The target was a nucleotidyltransferase domain-containing protein from the Terrabacteria group.

Target sequence: MGVKERYAHLPPLPDDIRERLSRLGEVLRRHPVRLAYLFGSASRNLSGSADIDIAVLPGRGFSFRALYADLSLALGTDRLDLVDLRVAPPHLQAEIIATGRCILIQSEGESKCRAKYSL

Starting nanobody, numbered sequentially along the chain: QVQLQESGGGLVQAGGSLRLSCAGSGRTLSDYVVAWFRQAPGKEREFVSSIIVLFGVTVYRDSVKGRFTIARDNAANAVYLQMNSLKPEDTAVYYCAAIGLVDNEAYWGQGTQVTVSS

A model of the two together, with the target as the first chain:
């Protein structure tokens, strides 16, 4: 089932979604997130996308609800699907890593990713 | 670019064990997800196990969970697949692959044969 159908009743993505995505790293760093990807249609063609798909690898103390709320607020939309890589099916995890755009790798206080949202 | 060399395959009786090695050169495996796939004759290549090397996070195909263990050795720049309680159905060529966390590029080893006799 596509995420698009779940969110069909919600407003479209805000016009400034590209700029909001460029600052997602700041939001993600406020949470115990070790790795994050933008995946799905937005990672391939943001202009044609109706929703935002984010995958994360959490660390200790992670709250899914807290991160979702912060991401939704920062993105200005509830057209957001958030995936926890720890419980994602193996095929989905492999697909996200193989095709997604790395937003954050956080290891011992160092981030290795730049926000890569130019589509 | 990372280059991968598999080793450790061979012939073993059912119930036995083998340890496969995937040694990386050229780049640290910590920049990758390392995954094991296998392919039996006439069948499609299938996922076996993976590890996000930097974080030690592992995933297993259901049919090998509890029998196989994937682990990293950062000092040797290698990933191992410990295969216990082997069954004839585990007979296949085993491939390691490295998928870049940042660039998404996939690199494959040449494969190592595992044969489990009844």
């Amino acid at each position: 089932m596509g995420v698009k159908e779940r969110y069909a009743h919600l407003p479209p993505l805000p016009d400034d979604i590209r700029e909001r995505l460029s600052r997602l790293g700041e939001v993600l760093r406020r949470h115990p997130v070790r790795l994050a990807y933008l995946f799905g249609s937005a990672s391939r063609n943001l202009s044609g996308s109706a929703d935002i798909d984010i995958a994360v690898l959490p660390g200790r103390g992670f709250s899914f609800r807290a991160l979702y709320a912060d991401l939704s607020l920062a993105l200005g939309t509830d057209r957001l699907d958030l995936v926890d890589l720890r419980v994602a099916p193996p095929h989905l995890q492999a697909e996200i890593i193989a095709t997604g755009r790395c937003i954050l790798i956080q290891s011992e206080g160092e981030s290795k990713c730049r926000a890569k949202y130019s589509l | 670019q990372v280059q991968l060399q598999e080793s450790g395959g061979g012939l073993v009786q059912a119930g036995g064990s083998l340890r496969l090695s995937c040694a990386g050169s050229g780049r640290t495996l910590s920049d990758y997800v390392v995954a094991w796939f296998r392919q039996a004759p006439g069948k499609e290549r299938e996922f076996v196990s993976s590890i996000i090397v930097l974080f030690g996070v592992t995933v297993y195909r259901d049919s090998v969970k509890g029998r196989f263990t994937i682990a990293r050795d950062n000092a040797a720049n290698a990933v191992y697949l410990q295969m216990n309680s082997l069954k004839p159905e585990d007979t296949a060529v085993y491939y390691c692959a490295a998928i870049g966390l940042v660039d998404n590029e996939a690199y494959w080893g040449q494969g190592t044969q595992v044969t489990v006799s009844s």

All structures and binding changes described here came from computational prediction, not from experiment.

## Mutant 1: positions 52 and 99

The binder received tryptophan in place of both Ile52 in CDR2 and Ile99 in CDR3. Both isoleucines had packed against the target's helical Ile97, and Ile99 also against Ala98. The mutant was predicted to bind far worse than the starting design, which remained the running best. No reliable complex emerged. Two large indole rings may have crowded the helix, though neither could be blamed individually.

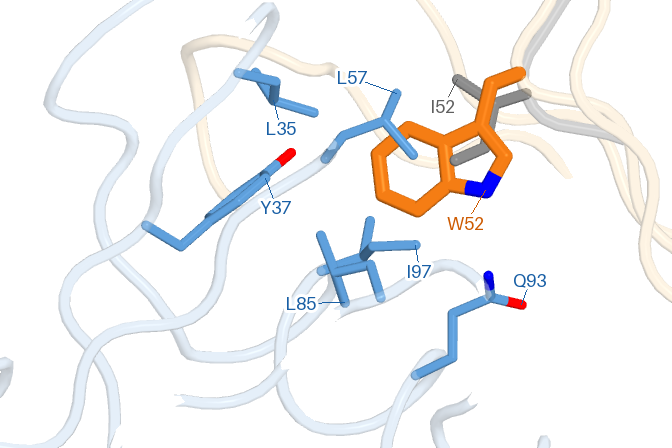
Tryptophan in place of Ile52 near target Leu35, Leu57 and Ile97, with the old side chain gray, the new one orange and target residues blue. The close-ups each come from a single predicted structure, whose polar contacts are dashed; a bond that most other predictions lack is treated as absent in the text.

## Mutant 2: positions 100 and 101

In CDR3, asparagine went in place of Gly100 and glycine in place of Leu101. Gly100 had grazed target Ile97, while Leu101 had packed on target Ile105 and hydrogen-bonded through its backbone to target Tyr37. The pair was computed to be unfavorable. The binder shifted to a different pose, with both new residues only brushing the target around Ala94. Losing the leucine anchor, a flexible glycine, or both could have unsettled the loop.

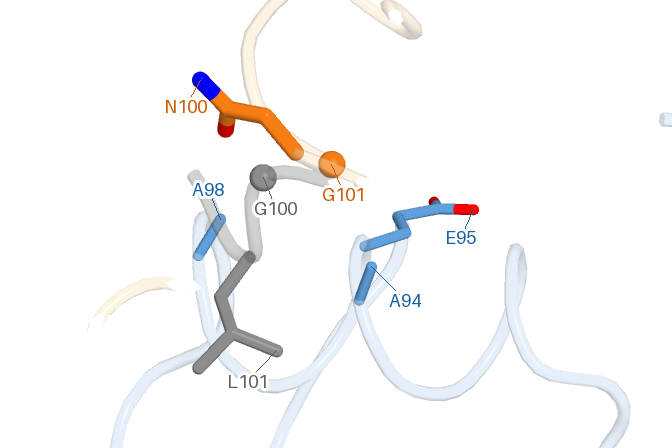
Asparagine in place of Gly100 and glycine in place of Leu101 near target Ala94, Glu95 and Ala98, with the old binder laid onto the new pose.

## Mutant 3: position 52

Valine was put in place of the binder's Ile52, which had rested on target Ile97. Although it removed just one carbon, the edit was computed to be strongly unfavorable, and the binder could not be placed with confidence. Valine was perhaps too short to reach across to the target's hydrophobic surface.

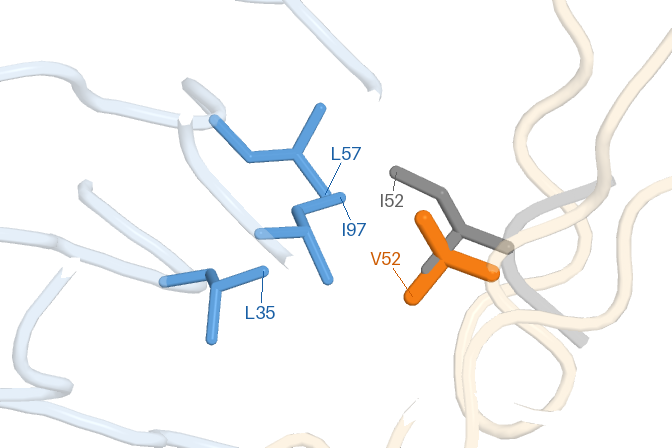
Valine in place of Ile52, beside target Leu35, Leu57 and Ile97.

## Mutant 4: positions 55 and 59

This mutant carried glutamine in place of Phe55 and asparagine in place of Val59, both in CDR2. Phe55 had lain against the target's strand residues Arg34, Leu57 and Ile105, and Val59 against its Pro90. It was predicted to bind much worse, with no dependable pose. Amides pay to shed their water, and these largely nonpolar sites probably offered little in return, but the two effects were not separable.

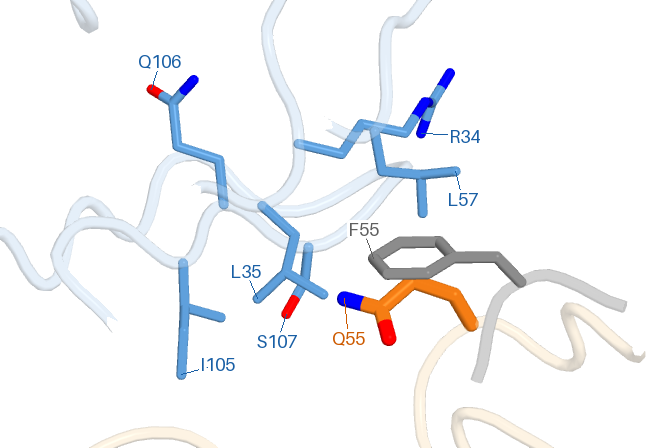
Glutamine in place of Phe55, near target Arg34, Leu57 and Ile105.

## Mutant 5: position 104

The edit was glycine in place of Asn104 in CDR3. The asparagine had hydrogen-bonded to the target backbone at Ile97 and Gly100 and packed on its Ala98 and Thr99. The mutant was predicted to bind better and became the running best. Gly104 only skimmed target Ile97 and Ala98, but the binder's Leu101 gained packing on Ile97. Removing the side chain may have let the loop settle against the helix, a fit apparently worth more than the hydrogen bonds.

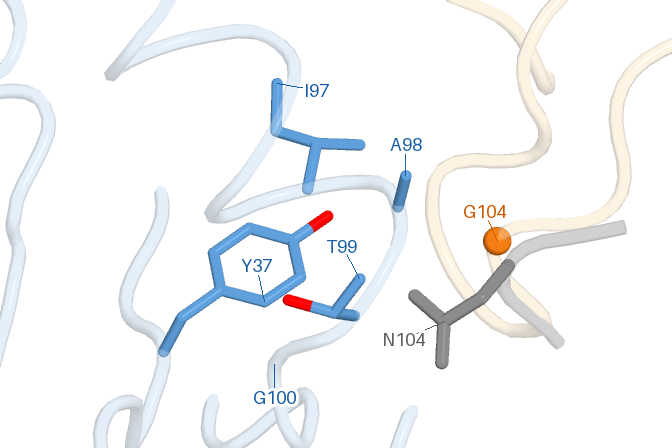
Glycine in place of Asn104, beside target Ile97, Ala98, Thr99 and Gly100.

## Mutant 6: position 55

Tyrosine was tried in place of the binder's Phe55. In the running best, that residue packed on target Arg34, Leu57, Ile105 and Gln106, and its backbone hydrogen-bonded to Arg34. The added hydroxyl was computed to be unfavorable. Tyr55 hydrogen-bonded to the backbone of Arg34 and Gln106, and both it and the binder's Ile52 gained packing on target Leu35. However, Tyr55 and the binder's Leu101 no longer packed on Ile105. Satisfying the hydroxyl may have pulled the ring from a better hydrophobic seat.

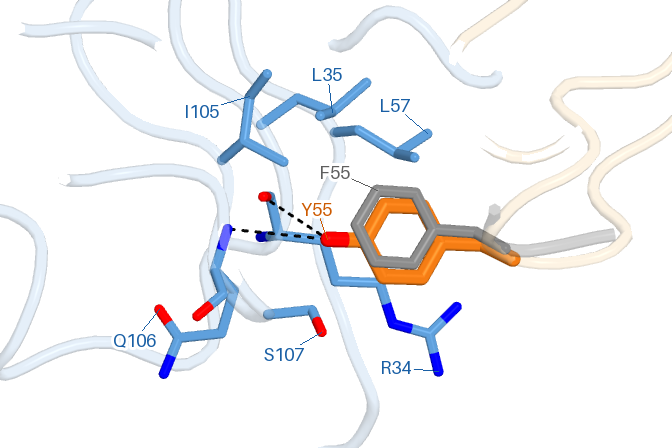
Tyrosine in place of Phe55, among target Arg34, Leu35, Leu57, Ile105 and Gln106.

## Mutant 7: positions 101 and 104

CDR3 received methionine in place of Leu101 and leucine in place of Gly104. Leu101 had packed on target Ile97 and Ile105 and kept its backbone bond to Tyr37, while Gly104 lay lightly against the helix. Predicted binding was far worse, and no credible pose was found. Leucine may have filled space the loop needed, or flexible methionine may have been a poorer anchor.

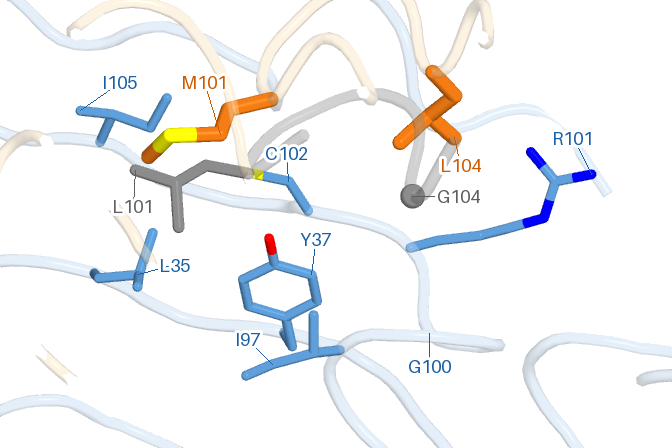
Methionine in place of Leu101 and leucine in place of Gly104, near target Tyr37, Ile97 and Ile105.

## Mutant 8: positions 55 and 102

Here the binder had aspartate in place of Phe55 and glutamate in place of Val102. Phe55 had covered the strand patch around target Leu57 and Ile105, and Val102, in CDR3, had just brushed target Cys102, Ile105 and Lys112. The combination was computed to be highly unfavorable and gave no trustworthy complex. Nearby Arg34 and Lens112-side positive charge might attract acids, but probably could not repay the loss of a ring and the cost of burying carboxylates.

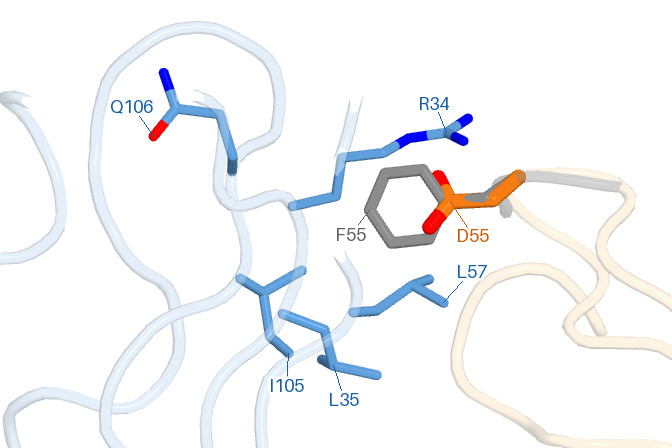
Aspartate in place of Phe55 near target Arg34, Leu57 and Ile105, with the mutant laid onto the earlier design's pose.

## Mutant 9: positions 55 and 104

Tryptophan in place of the binder's Phe55 was combined with leucine in place of its Gly104. The former had sat on the target's strands, the latter at the edge of Ile97 and Ala98. This mutant was predicted to bind far worse, and its placement was uncertain. Either enlargement could have caused crowding. Because it shared Leu104 with mutant 7, it said little about tryptophan itself.

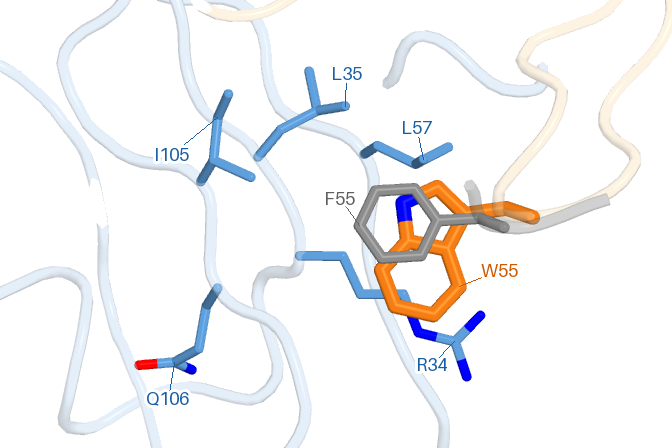
Tryptophan in place of Phe55, near target Arg34, Leu57, Ile105 and Gln106.

## Mutant 10: position 104

The sole edit was lysine in place of the binder's Gly104, which had made only slight contact with target Ile97 and Ala98. It was computed to be unfavorable. Lys104 packed on target Ala98 and Thr99, much as asparagine once had, and the binder's Leu101 lost its packing on Ile97. This reversal supported the inference that a side chain here held the loop off the helix.

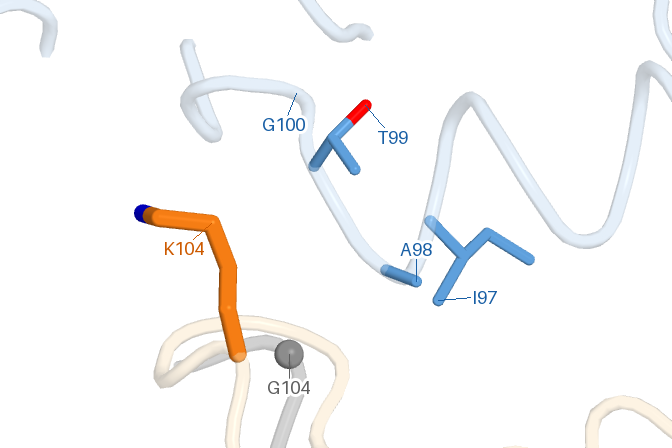
Lysine in place of Gly104, alongside target Ile97, Ala98 and Thr99.

## Mutant 11: positions 57 and 104

The binder took tyrosine in place of both Val57 and Gly104. Val57, in CDR2, had packed on the target's Leu57, and Gly104 had grazed its helix. Much worse binding was predicted, with no convincing pose. A ring at position 104 might have been enough to disrupt the fit, so the tolerance of position 57 remained unknown.

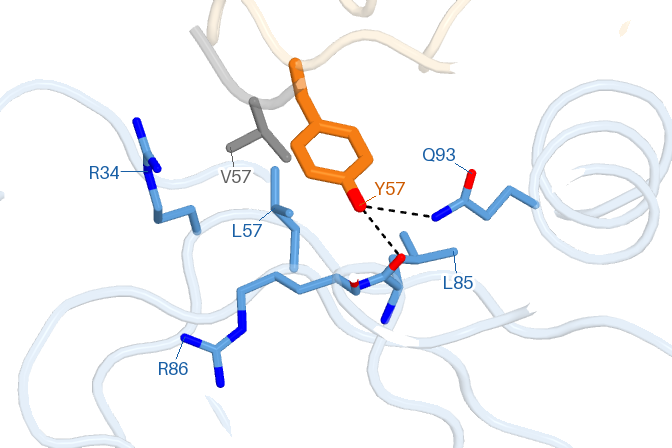
Tyrosine in place of Val57, near target Arg34, Leu57 and Leu85.

## Mutant 12: position 100

Isoleucine was introduced in place of the binder's Gly100, which had scarcely met target Ile97. The edit was computed to be strongly unfavorable, leaving no reliable pose. Contacts did not explain this. The loop may have needed a backbone conformation or a tight internal fit that only glycine allows.

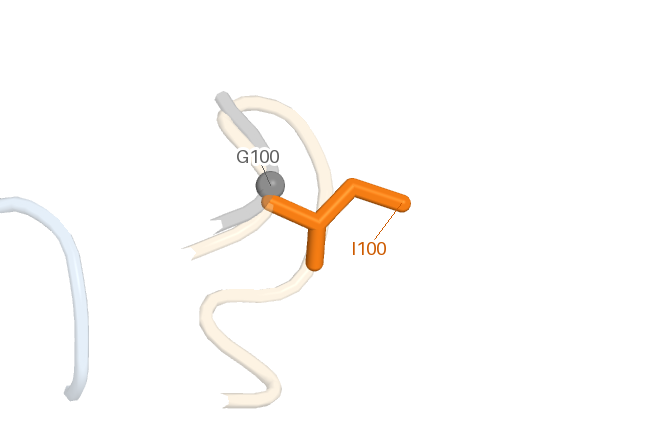
Isoleucine in place of Gly100, with no target residue close enough to be drawn.

## Mutant 13: position 55

This time isoleucine stood in place of the binder's Phe55, whose ring had spanned target Arg34, Leu57, Ile105 and Gln106. The mutant was predicted to bind far worse and could not be confidently positioned. Hydrophobic character alone seemed insufficient: a short, branched side chain probably could not cover the patch as a flat ring did.

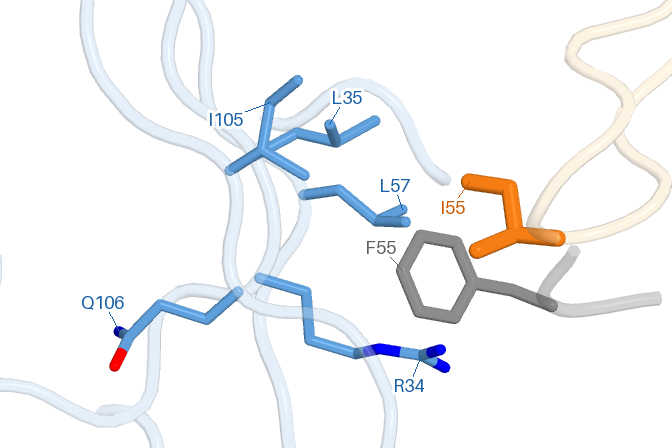
Isoleucine in place of Phe55, beside target Arg34, Leu57, Ile105 and Gln106.

## Mutant 14: positions 33 and 104

The edits were alanine in place of Val33 in CDR1 and valine in place of Gly104 in CDR3. Val33 had packed on target Ile97, which Gly104 had only brushed. Together they were computed to be very unfavorable. Ala33 still reached Ile97, now joined by the binder's Ile52, while Val104 made only glancing contacts. The binder's Leu101 lost Ile97, and its Asp31 lost a salt bridge to target Lys112. The change at Leu101 echoed mutant 10 and suggested crowding by valine, though alanine may also have contributed.

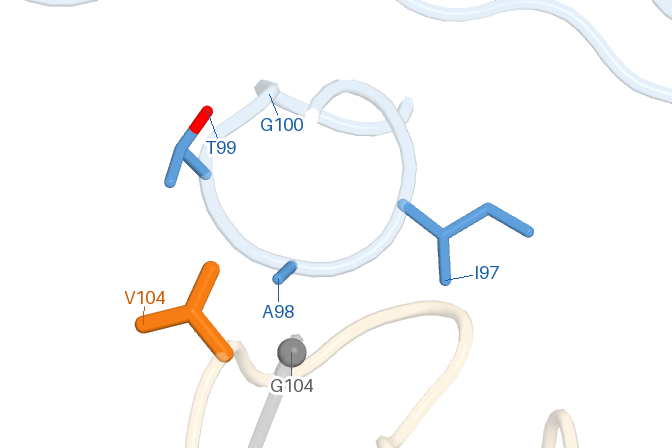
Valine in place of Gly104, next to target Ile97, Ala98, Thr99 and Gly100.

## Mutant 15: position 102

Tyrosine went in place of the binder's Val102, which had lightly touched target Cys102, Ile105 and Lys112. The mutant was predicted to bind worse. Tyr102 packed on Ile105 and Lys112, but the salt bridge from the binder's Asp31 to that lysine disappeared. The ring may have drawn the lysine from its partner, a poor exchange for the added packing.

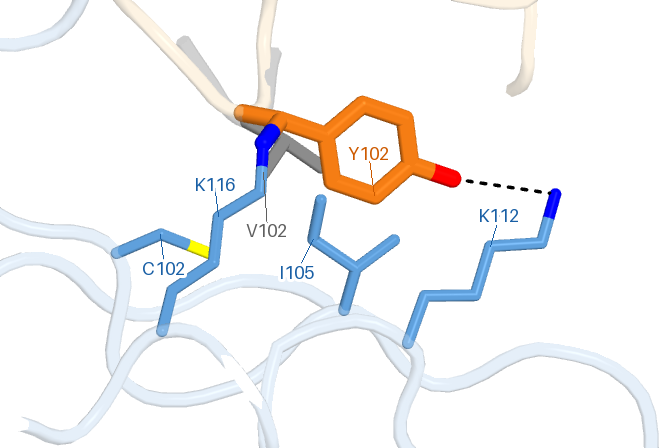
Tyrosine in place of Val102, near target Cys102, Ile105 and Lys112.

## Mutant 16: positions 50 and 52

CDR2 received threonine in place of Ser50 and tyrosine in place of Ile52. In the running best, both lay loosely against target Gln93, with Ile52 also skimming Leu35 and Leu57. The pair was computed to be favorable and was carried forward with Gly104. Thr50 remained marginal, whereas Tyr52 packed on target Leu35, Leu57, Gln93 and Ile97 and hydrogen-bonded to Gln93. The binder's Leu101 traded Ile97 for Leu35, and its Val59 lost Pro90. Tyrosine plausibly filled a gap between helix and strands, although its effect was not isolated from that of threonine.

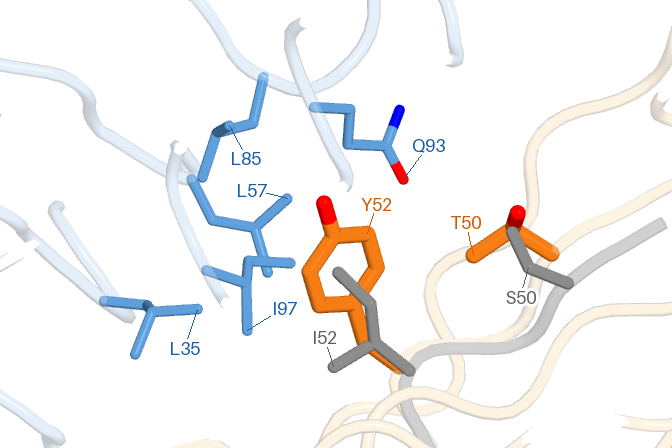
Threonine in place of Ser50 and tyrosine in place of Ile52, near target Leu35, Leu57, Gln93 and Ile97.

## Mutant 17: positions 33 and 52

The binder received tyrosine in place of Val33 and isoleucine in place of Tyr52. Val33 had touched target Ile97, while Tyr52 had bridged helix and strands and bonded to Gln93. This mutant was predicted to bind better and became the running best. Tyr33 hydrogen-bonded to Gln93 and the backbone of Pro90, and packed on Gln93, Ala94 and Ile97. Ile52 packed on target Leu35. The binder's Val59 regained Pro90, and its Leu101 returned to Ile97 while giving up Leu35 and Ile105. A tyrosine seemed to reach the helix more effectively from CDR1, though the two edits were tested only together.

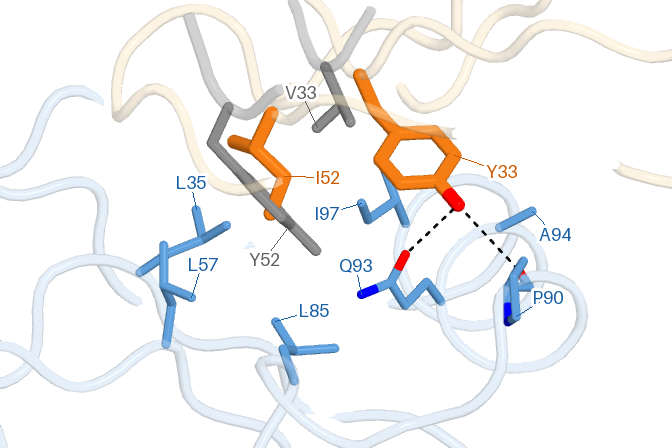
Tyrosine in place of Val33 and isoleucine in place of Tyr52, near target Leu35, Pro90, Gln93, Ala94 and Ile97.

## The final design

Mutant 17 was the best overall and was predicted to bind far better than the starting design, with a confidently modelled interface. It differed from the start by Tyr33, Thr50 and Gly104.

Final sequence: QVQLQESGGGLVQAGGSLRLSCAGSGRTLSDYYVAWFRQAPGKEREFVSTIIVLFGVTVYRDSVKGRFTIARDNAANAVYLQMNSLKPEDTAVYYCAAIGLVDGEAYWGQGTQVTVSS

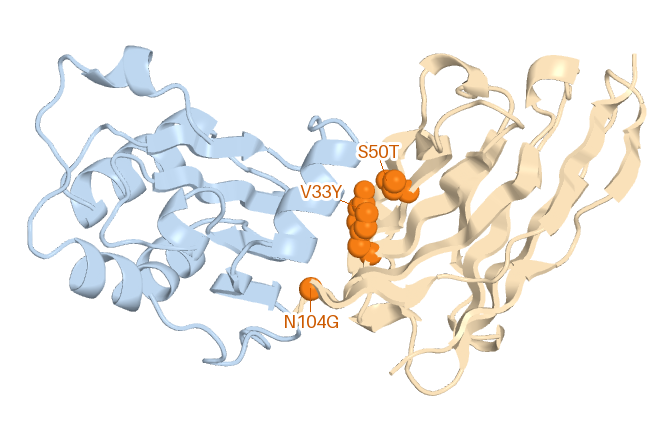
The final complex, with the target pale blue, the binder pale orange and side chains that differ from the start as orange spheres.

## What the target wanted

The predictions favored close, mostly hydrophobic coverage of two neighboring target surfaces. On the helical surface, the binder's Phe47 and Val59 covered Pro90, Ile99 lay on Ala94, Ile97 and Ala98, and Leu101 packed on Ile97 while its backbone bonded to Tyr37. The favored designs added a tyrosine that could both pack and hydrogen-bond at target Gln93, best supplied from binder position 33. On the strands, phenylalanine was preferred at position 55, against target Arg34 and Leu57, supported by Val57 and a side chain larger than valine at position 52. CDR3 fared best with glycine at positions 100 and 104.

The predictions argued against side chains at those two glycines, against replacing Phe55 even with tyrosine or isoleucine, and against a tyrosine at position 102 that cost the salt bridge to target Lys112. Polar or acidic substitutions on the hydrophobic patches also fared badly, though they were tried only in pairs. New hydrogen bonds were favored only where good packing came with them.